Side-chain replacements in a minibinder against a Panacea domain-containing protein

The target was a Panacea domain-containing protein from Microbacterium.

Target sequence: MTDASVLDVAGYVKRAADVGHGDAMRLQKLLYYVQAWHLAWTGRPAFDGPFEAWPKGPVNREVYRVNRYVHQFPAVELPDELREVVDSVIEHYGSRDAQELVELTHRDEPWLEARNGLGTDEPSQQQLRPGTMLDFYTSKAISGSDAPQRVAHVHRSDRADVAAAGARVKEQWREGLALLASR

Starting minibinder: MKYRLELLYLKKQNEEIKKFLRRFFRLLRREILTIEEEANALKRYLRSLGYTDFLVEPVTPSPKSPYAVLFVTVYDPKEDEIFSGIIIGKKKR

Co-folded model of the target and the binder:
């Protein structure tokens, strides 16, 4: 269960990333990356509802419908942890235009997997798998290739404490290290 | 240069960090990396997750040892605790 709807997140993204009324593709791609990185960072989706492998990249159908027929999204506050994920995604992707974001998603395994060999322009409603999204974007975080950095939740920092704890663990394992070295 | 890494010891159990480490080991391409490169990859992963206070220290017990060790120490601000762990790798044959 998620704390916010995809429409709540869409409304926030439009405001925070200054997404124009006619820039539906950019909205969709930013929402996709919110879900992708929320999965990678927390193991859970940011919102319910799948993305489908449309020709111009992943699309959430509910957002598509509301954008097309209603033209307005809720103007509500997001829970702090979700808002911080969204802000981190916008910091990384938000300066790119719709075409750049589409091209990024076209190179990413979750969309390619769902396309399953279809030509770029062929329509499809095949859903991207959240498990593939989790694994792929986690791998990008590990490699450091074009990966956003999550806004830190750290409220206290004392490098002396961490260093001291590390030294204690190394001392605790001194005999084990010597044994490994002797063999 | 290639190691099979396994999580050997956790000083304190932190289920969230434990999940992240297990995911890291599952997705890391071990056959290519030295222990120092693996340590750097773990540092990048921790930073991506939002951790800012941590140490990842690779240790080779001796120049000829088939083993390498990563000492991992992470401050978890959510729980206000320091997580400590030891990861041991042995060269693949």
């Amino acid at each position: 269960m998620t704390d916010a709807s995809v429409l709540d997140v869409a409304g926030y993204v439009k405001r925070a990333a200054d997404v124009g009324h006619g820039d539906a593709m950019r909205l969709q791609k930013l929402l996709y990356y919110v879900q992708a990185w929320h999965l990678a960072w927390t193991g859970r989706p940011a919102f319910d509802g799948p993305f489908e492998a449309w020709p111009k990249g992943p699309v959430n159908r509910e957002v598509y419908r509301v954008n097309r027929y209603v033209h307005q999204f809720p103007a509500v506050e997001l829970p702090d942890e979700l808002r911080e994920v969204v802000d981190s995604v916008i910091e990384h992707y938000g300066s790119r235009d719709a075409q750049e974001l589409v091209e990024l998603t076209h190179r990413d395994e979750p969309w390619l997997e769902a396309r399953n060999g279809l030509g770029t322009d062929e329509p499809s409603q095949q859903q991207l798998r959240p498990g593939t999204m989790l694994d792929f974007y986690t791998s990008k975080a590990i490699s450091g290739s074009d990966a956003p950095q999550r806004v830190a939740h750290v409220h206290r920092s004392d490098r002396a404490d961490v260093a001291a704890a590390g030294a204690r663990v190394k001392e605790q394992w001194r005999e084990g290290l010597a044994l490994l070295a002797s063999r | 240069m290639k190691y099979r890494l396994e999580l050997l010891y956790l000083k304190k159990q932190n289920e969230e960090i434990k999940k992240f480490l297990r995911r890291f080991f599952r997705l890391l391409r071990r056959e290519i990396l030295t222990i120092e490169e693996e340590a750097n990859a773990l540092k990048r992963y921790l930073r991506s997750l939002g951790y800012t206070d941590f140490l990842v220290e690779p240790v080779t017990p001796s120049p000829k040892s088939p083993y390498a060790v990563l000492f991992v120490t992470v401050y978890d601000p959510k729980e206000d605790e320091i997580f400590s762990g030891i990861i041991i790798g042995k060269k693949k044959r």

Nothing was measured in the laboratory; all structures and effects on binding were computed.

The first mutant changed binder Arg26 to Lys and Leu49 to Ile. Modeling suggested that the binder lost much of its affinity. Arg26 had formed a salt bridge with target Asp135, which the shorter lysine hardly reached. Ile49 stayed against target Trp41 and added a backbone hydrogen bond to Arg150. The broken bridge was a plausible cause, although the replacements were not tested separately. The starting design remained the parent sequence.

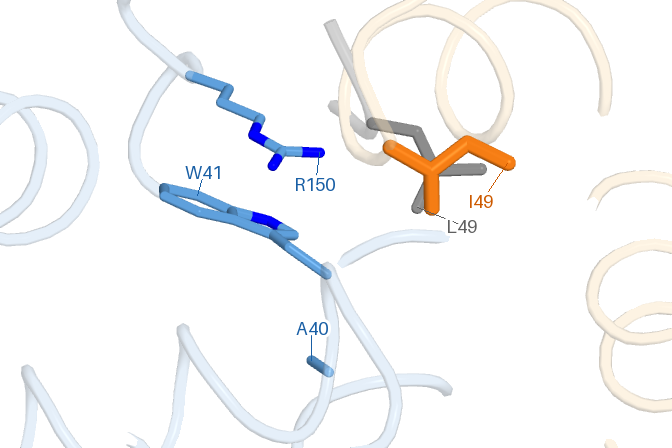
Leu49 to Ile, with the old side chain in gray, the new one in orange, and target Ala40, Trp41 and Arg150 in blue. The close-ups each come from a single predicted structure, whose polar contacts are dashed; the text goes by what most predictions agree on, which may be fewer bonds.

In the mutant with Ser48 to Thr, Leu55 to Thr and Tyr75 to Lys, the predicted interaction was weakened. Thr48 lay against target Trp41 but lacked serine's backbone hydrogen bond to it, and the smaller, more polar Thr55 gave up most of leucine's contact with target Val162. Lys75 exchanged contact with target Arg156 for a salt bridge to Asp158, apparently too little to compensate.

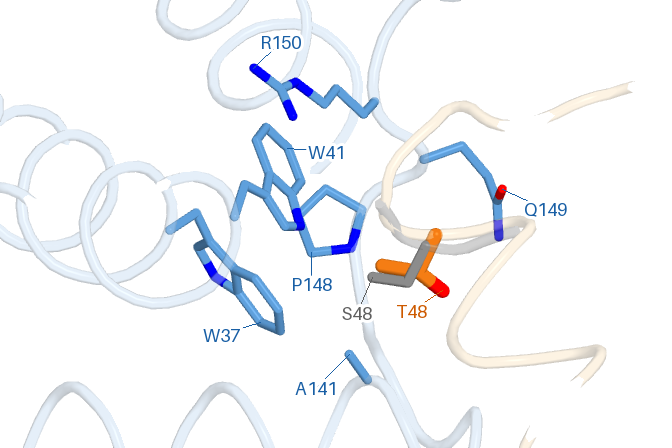
Ser48 to Thr, near target Trp41, Ala141 and Arg150.

For Ser48 to Asn, Pro66 to Glu and Ile86 to Val, predicted binding was higher. Asn48 hydrogen-bonded to target Trp41, the backbone of Ala40 and, through its own backbone, Arg150. An amide can both donate and accept hydrogen bonds, which may have suited this site. Glu66 only grazed target Arg183, while Val86 kept contact with target Trp173 and lost Val169. All three replacements entered the parent sequence.

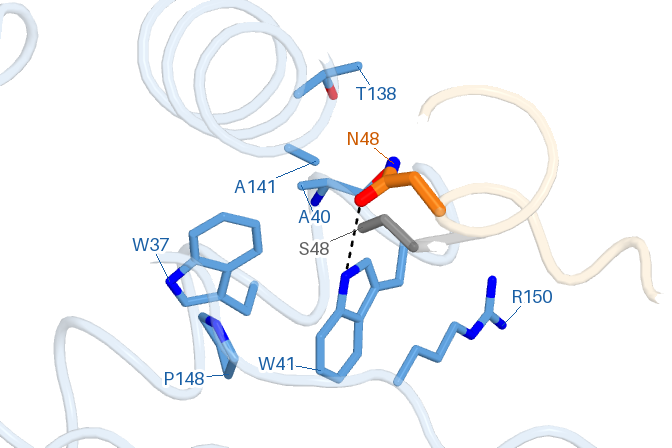
Ser48 to Asn, among target Ala40, Trp41, Ala141 and Arg150.

Modeling suggested that, upon changing Leu27 to Ala and Glu57 to Lys, the binder lost affinity. Leu27, in the first helix, had touched target Asp135, Thr138 and Ile142, whereas alanine reached only Thr138. The charge reversal at binder position 57 removed a salt bridge with target Lys170. Either loss could have explained the result.

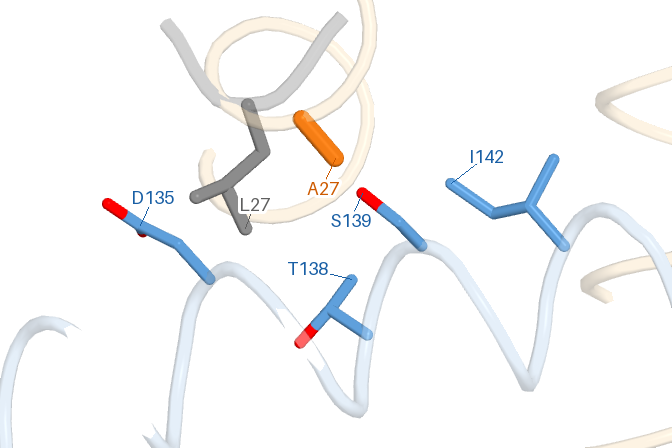
Leu27 to Ala, facing target Asp135, Thr138 and Ile142.

In the mutant with Arg23 to Gln, Ala41 to Phe and Thr73 to Tyr, the modeled interaction was greatly weakened. Neutral Gln23 hydrogen-bonded to target Asp135 and Thr138 but could not keep the salt bridge. Phe41 settled against target Ile142 while binder Phe24 and Leu27 lost it, suggesting that the new ring displaced useful contacts. On the third strand, Tyr73 reached target Val169 but left Val162 and Ala165.

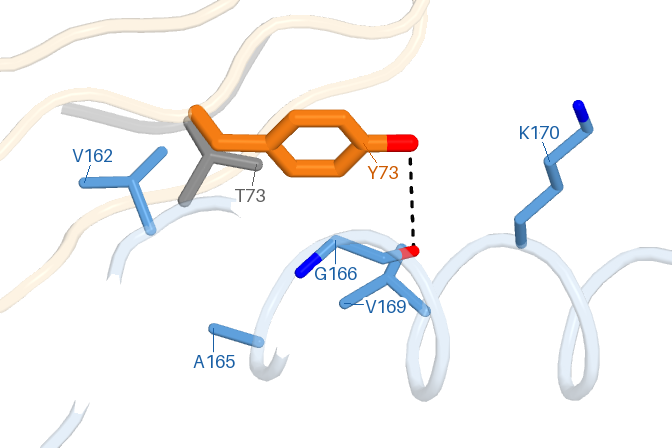
Thr73 to Tyr, beside target Val162, Ala165, Gly166 and Val169.

For Leu55 to Ala and Ile82 to Ala, computed binding was lower. Both strand residues had covered target Val162, with Leu55 also meeting target Ala163 and Ile82 meeting target Asp161. The alanines kept almost none of this, and binder Thr73 lost contacts too. Methyl groups were probably too small to cover this patch.

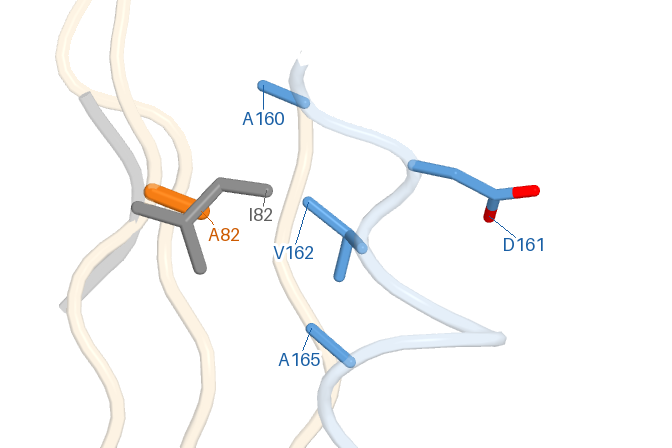
Ile82 to Ala, near target Asp161, Val162 and Ala165.

Modeling suggested that changing Leu8 to Tyr and Leu27 to Met cost the binder a great deal of affinity. Tyr8 still met target Trp173, and Met27 still met target Asp135, Thr138 and Ile142. Hydrogen bonds from the backbone of binder position 27 to target Ser139 and from binder Arg23 to target Thr138 disappeared, but the contacts did not readily explain so large a drop.

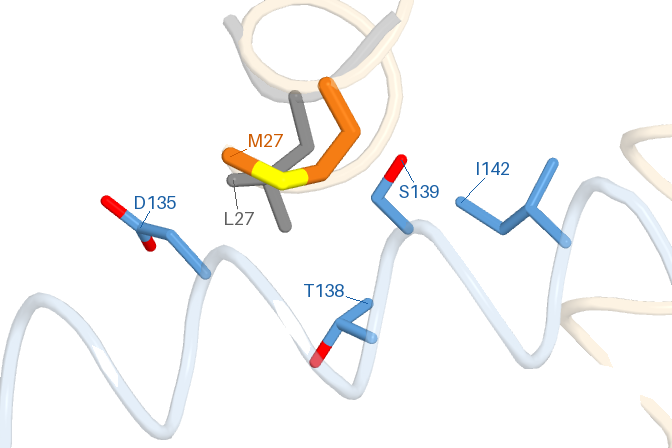
Leu27 to Met, with target Asp135, Thr138, Ser139 and Ile142.

In the mutant with Arg23 to Ile and Tyr67 to Phe, the predicted interaction was strengthened. Ile23 traded polar bonds with target Asp135 and Thr138 for nonpolar contact with Leu134. Phe67 touched target Leu180 and Arg183 as tyrosine had, so the hydroxyl seemed dispensable. Binder Phe20 also came to rest on target Trp41. Added hydrophobic contact may have helped, though neither replacement could be credited alone. Both joined the parent sequence.

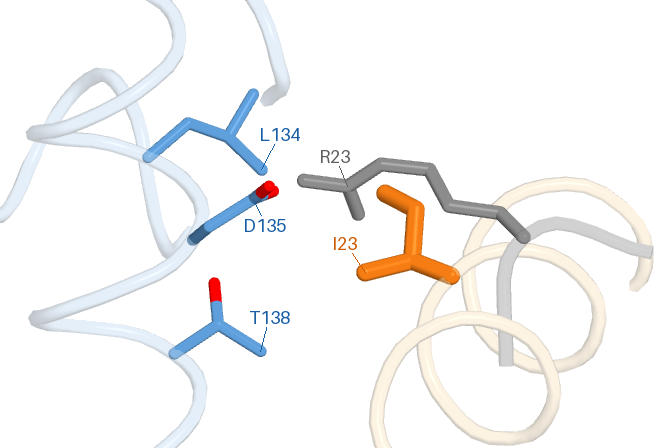
Arg23 to Ile, beside target Leu134, Asp135 and Thr138.

For Leu27 to Phe, Pro77 to Asp and Ser84 to Gly, predicted binding was far lower. The ring at position 27 shifted contact from target Asp135 and Thr138 to Ser139 and Ile142, and binder Ile23 lost target Leu134. Asp77 kept target His153 but not His155. Gly84 gave up a faint contact with target Val169 and, being flexible, may have loosened its strand.

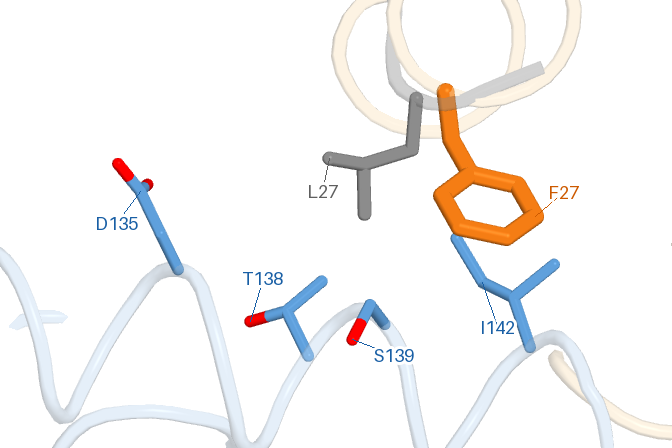
Leu27 to Phe, facing target Asp135, Thr138, Ser139 and Ile142.

Modeling suggested that, upon changing Phe20 to Trp and Ile23 to Lys, the binder lost affinity. Despite its size, Trp20 only brushed target Trp41, where phenylalanine had sat closely. Lys23 left target Leu134 for Thr138 and a hydrogen bond to the backbone of Ala40. Reduced hydrophobic contact along the binder's first helix was a possible cause.

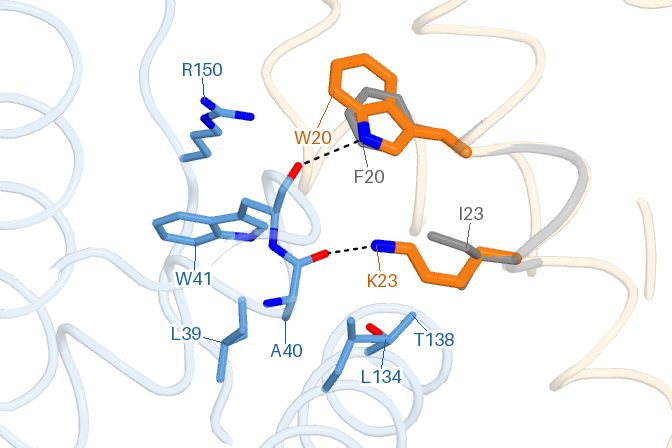
Ile23 to Lys and Phe20 to Trp, near target Ala40, Trp41, Leu134 and Thr138.

In the mutant with Tyr75 to Asn, Lys78 to Met and Ile82 to Val, the modeled interaction was roughly preserved. Asn75 made firmer contact with target Val162, while the shorter Val82 withdrew from target Asp161 and Val162. Met78 met target His153, giving up both a salt bridge to Glu81 and a like-charge approach to Arg150. Gains and losses may have canceled, and the parent sequence was kept.

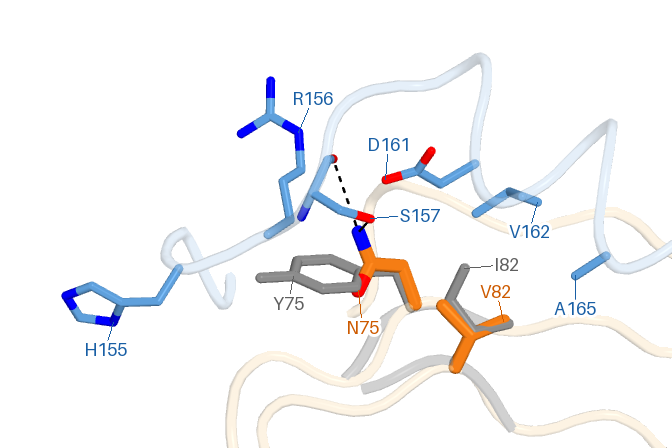
Tyr75 to Asn and Ile82 to Val, with target Arg156, Asp161, Val162 and Ala165.

For Leu49 to Phe and Phe67 to Tyr, computed binding was much lower. Phe49 touched target Thr138 instead of Trp41, and binder Phe20 lost that tryptophan as well. The restored Tyr67 kept the same partners, which made the disruption around target Trp41 the likelier, though unproven, explanation.

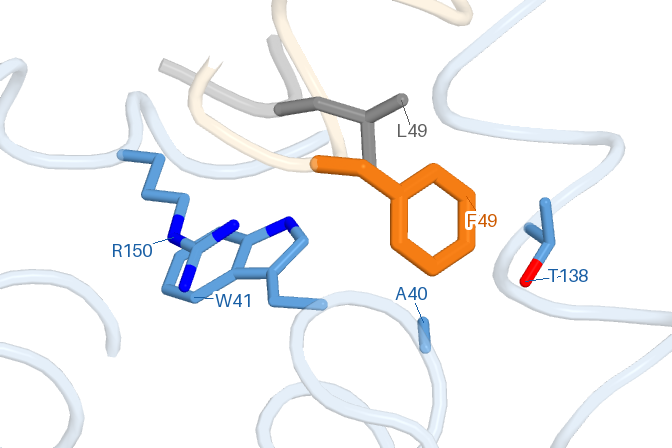
Leu49 to Phe, among target Ala40, Trp41, Thr138 and Arg150.

Modeling suggested a large loss of affinity upon changing Phe24 to His and Val86 to Leu. His24 still met target Ile142 and Leu86 still met target Trp173, so direct contacts explained little. The more polar histidine may have been a poor partner for isoleucine, and binder Phe20 again lost its hold on target Trp41.

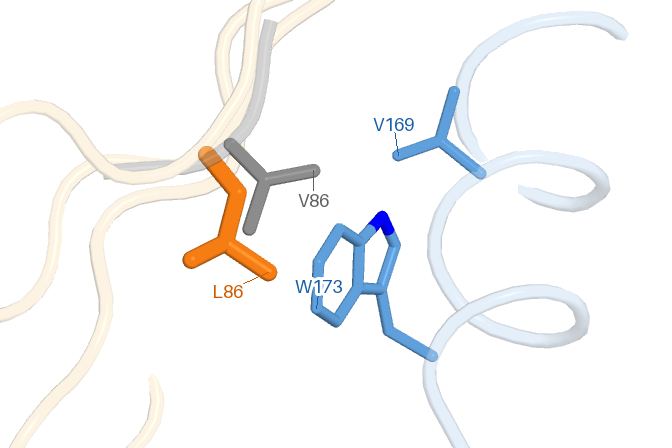
Val86 to Leu, beside target Val169 and Trp173.

In the mutant with Lys11 to Glu and Asn48 to Ser, the predicted interaction was weakened. Glu11 gained contact with target Val169. Ser48 made backbone hydrogen bonds to target Trp41 and Arg150, but lacked asparagine's bonds to Pro148 and Gln149 and its contact with Ala141. Together with the threonine mutant, this suggested that the site preferred an amide to a short hydroxyl side chain.

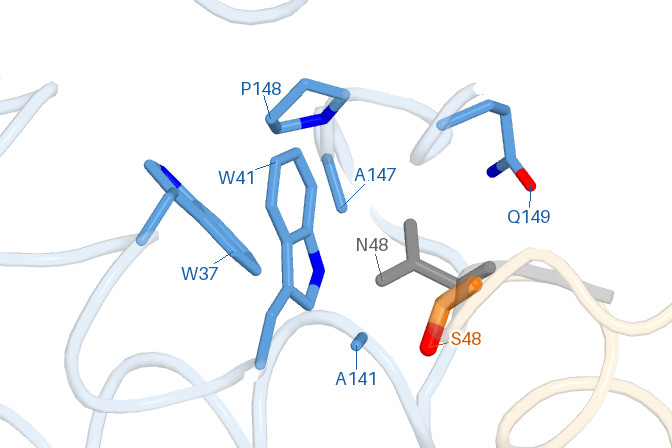
Asn48 to Ser, near target Trp41, Ala141, Pro148 and Gln149.

For Phe20 to Ala and Pro77 to Leu, predicted binding was lower. Alanine could not reach target Trp41, whereas Leu77 kept proline's contacts with target His153 and His155. The missing aromatic contact was the more visible explanation, although removing proline might also have made the binder's loop more flexible.

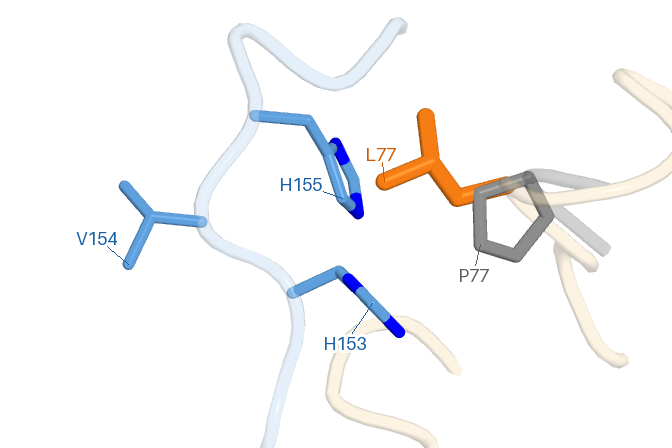
Pro77 to Leu, alongside target His153, Val154 and His155.

Modeling suggested that, upon changing Ile23 to Arg and Glu38 to Tyr, the binder gained affinity. The restored Arg23 lay along target Leu134 and Thr138, without its earlier salt bridge. Binder position 38, in the second helix, had no lasting target contact before or after, yet binder Leu28 now reached target Ile142 and binder Tyr45 reached target Ala141. Since exchanges in both directions at position 23 had accompanied gains, an indirect effect of Tyr38 was possible. This mutant became the parent sequence.

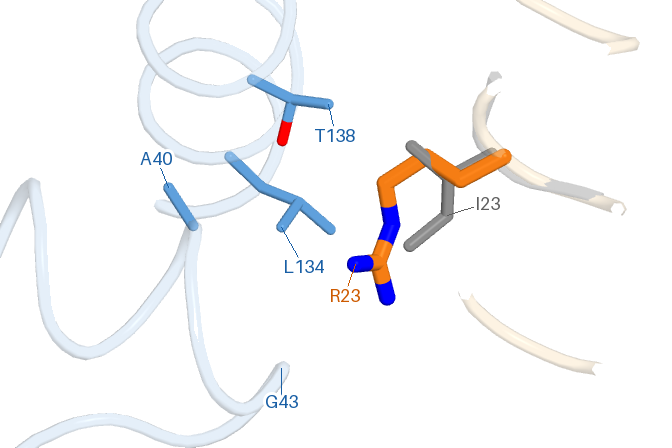
Ile23 to Arg, with target Ala40, Gly43, Leu134 and Thr138.

In the mutant with Tyr45 to Leu, Glu66 to Ala and Val69 to Leu, the computed interaction was essentially preserved. Leu45 kept target Ile142 but lost Thr138 and Ala141, while Leu69 extended from target Leu177 to Trp173 and Leu180. Ala66 formed a backbone hydrogen bond with target Arg183. Contact gained in one region seemingly offset that lost in another, and the parent sequence stood.

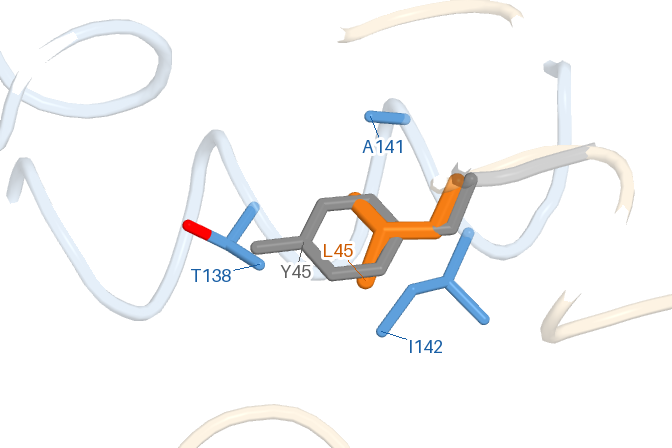
Tyr45 to Leu, facing target Thr138, Ala141 and Ile142.

For Tyr51 to Phe and Ile82 to Lys, predicted binding was far lower. Without the hydroxyl, binder position 51 no longer touched target His153. Lys82 lay against target Asp161, Val162 and Ala165 but formed no salt bridge, so its charge may have been costly on this largely nonpolar patch. Binder Arg44 also lost a hydrogen bond to the backbone of target Ser143.

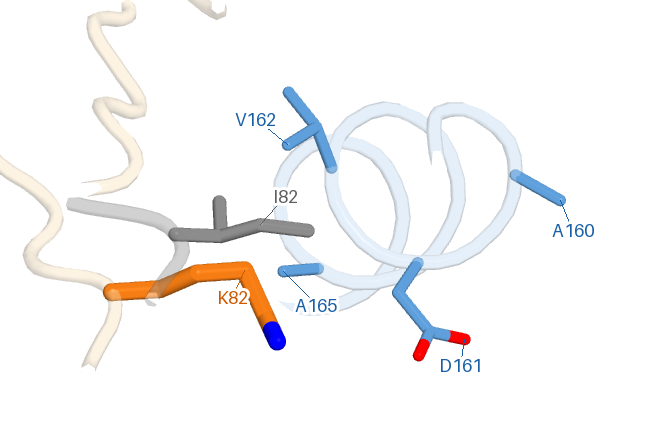
Ile82 to Lys, near target Ala160, Asp161, Val162 and Ala165.

The best design overall carried Glu38 to Tyr, Ser48 to Asn, Pro66 to Glu, Tyr67 to Phe and Ile86 to Val, with position 23 back at its original arginine. It was predicted to bind far better than the starting design, and its interface was modeled with confidence.

Final minibinder: MKYRLELLYLKKQNEEIKKFLRRFFRLLRREILTIEEYANALKRYLRNLGYTDFLVEPVTPSPKSEFAVLFVTVYDPKEDEIFSGVIIGKKKR

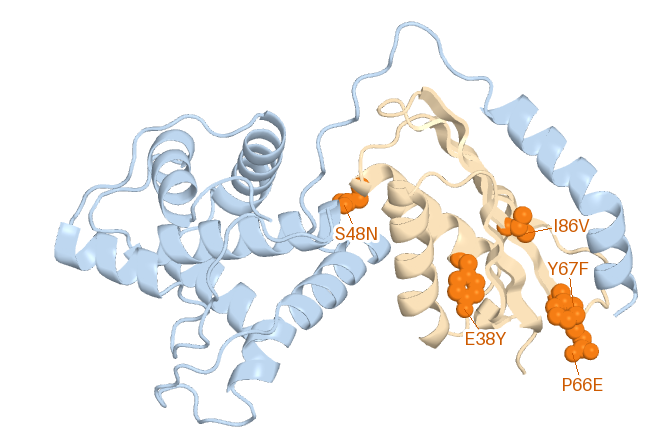
The whole final complex, with the target in pale blue, the binder in pale orange and the side chains that differ from the start as orange spheres.

The predictions favored a binder whose helices covered the target from Leu134 to Ile142 with Phe24, Leu27, Leu28 and Tyr45, bordered by Arg23 and Arg44. Near target Trp41, they favored an amide at binder position 48, able to hydrogen-bond into the adjacent target loop, with leucine at 49 and phenylalanine at 20. Salt bridges joined binder Arg26 to target Asp135 and binder Glu57 to target Lys170. On the binder's strands, the hydrophobic Phe67, Val69, Phe71, Ile82 and Val86, with the compact Thr73, covered the target helix bearing Val162, Trp173 and Leu180, while binder Tyr51 and Pro77 met target His153.

Because replacements always came in groups, these preferences remained inferences. The predictions argued against breaking the Arg26 or Glu57 salt bridges, trimming hydrophobic contacts to alanine, placing a charge at binder position 82, or adding aromatic bulk at binder positions 27, 41, 49 and 73. Every mutant that replaced Leu27 or Leu49 fared worse, suggesting that shape mattered there as well as hydrophobicity.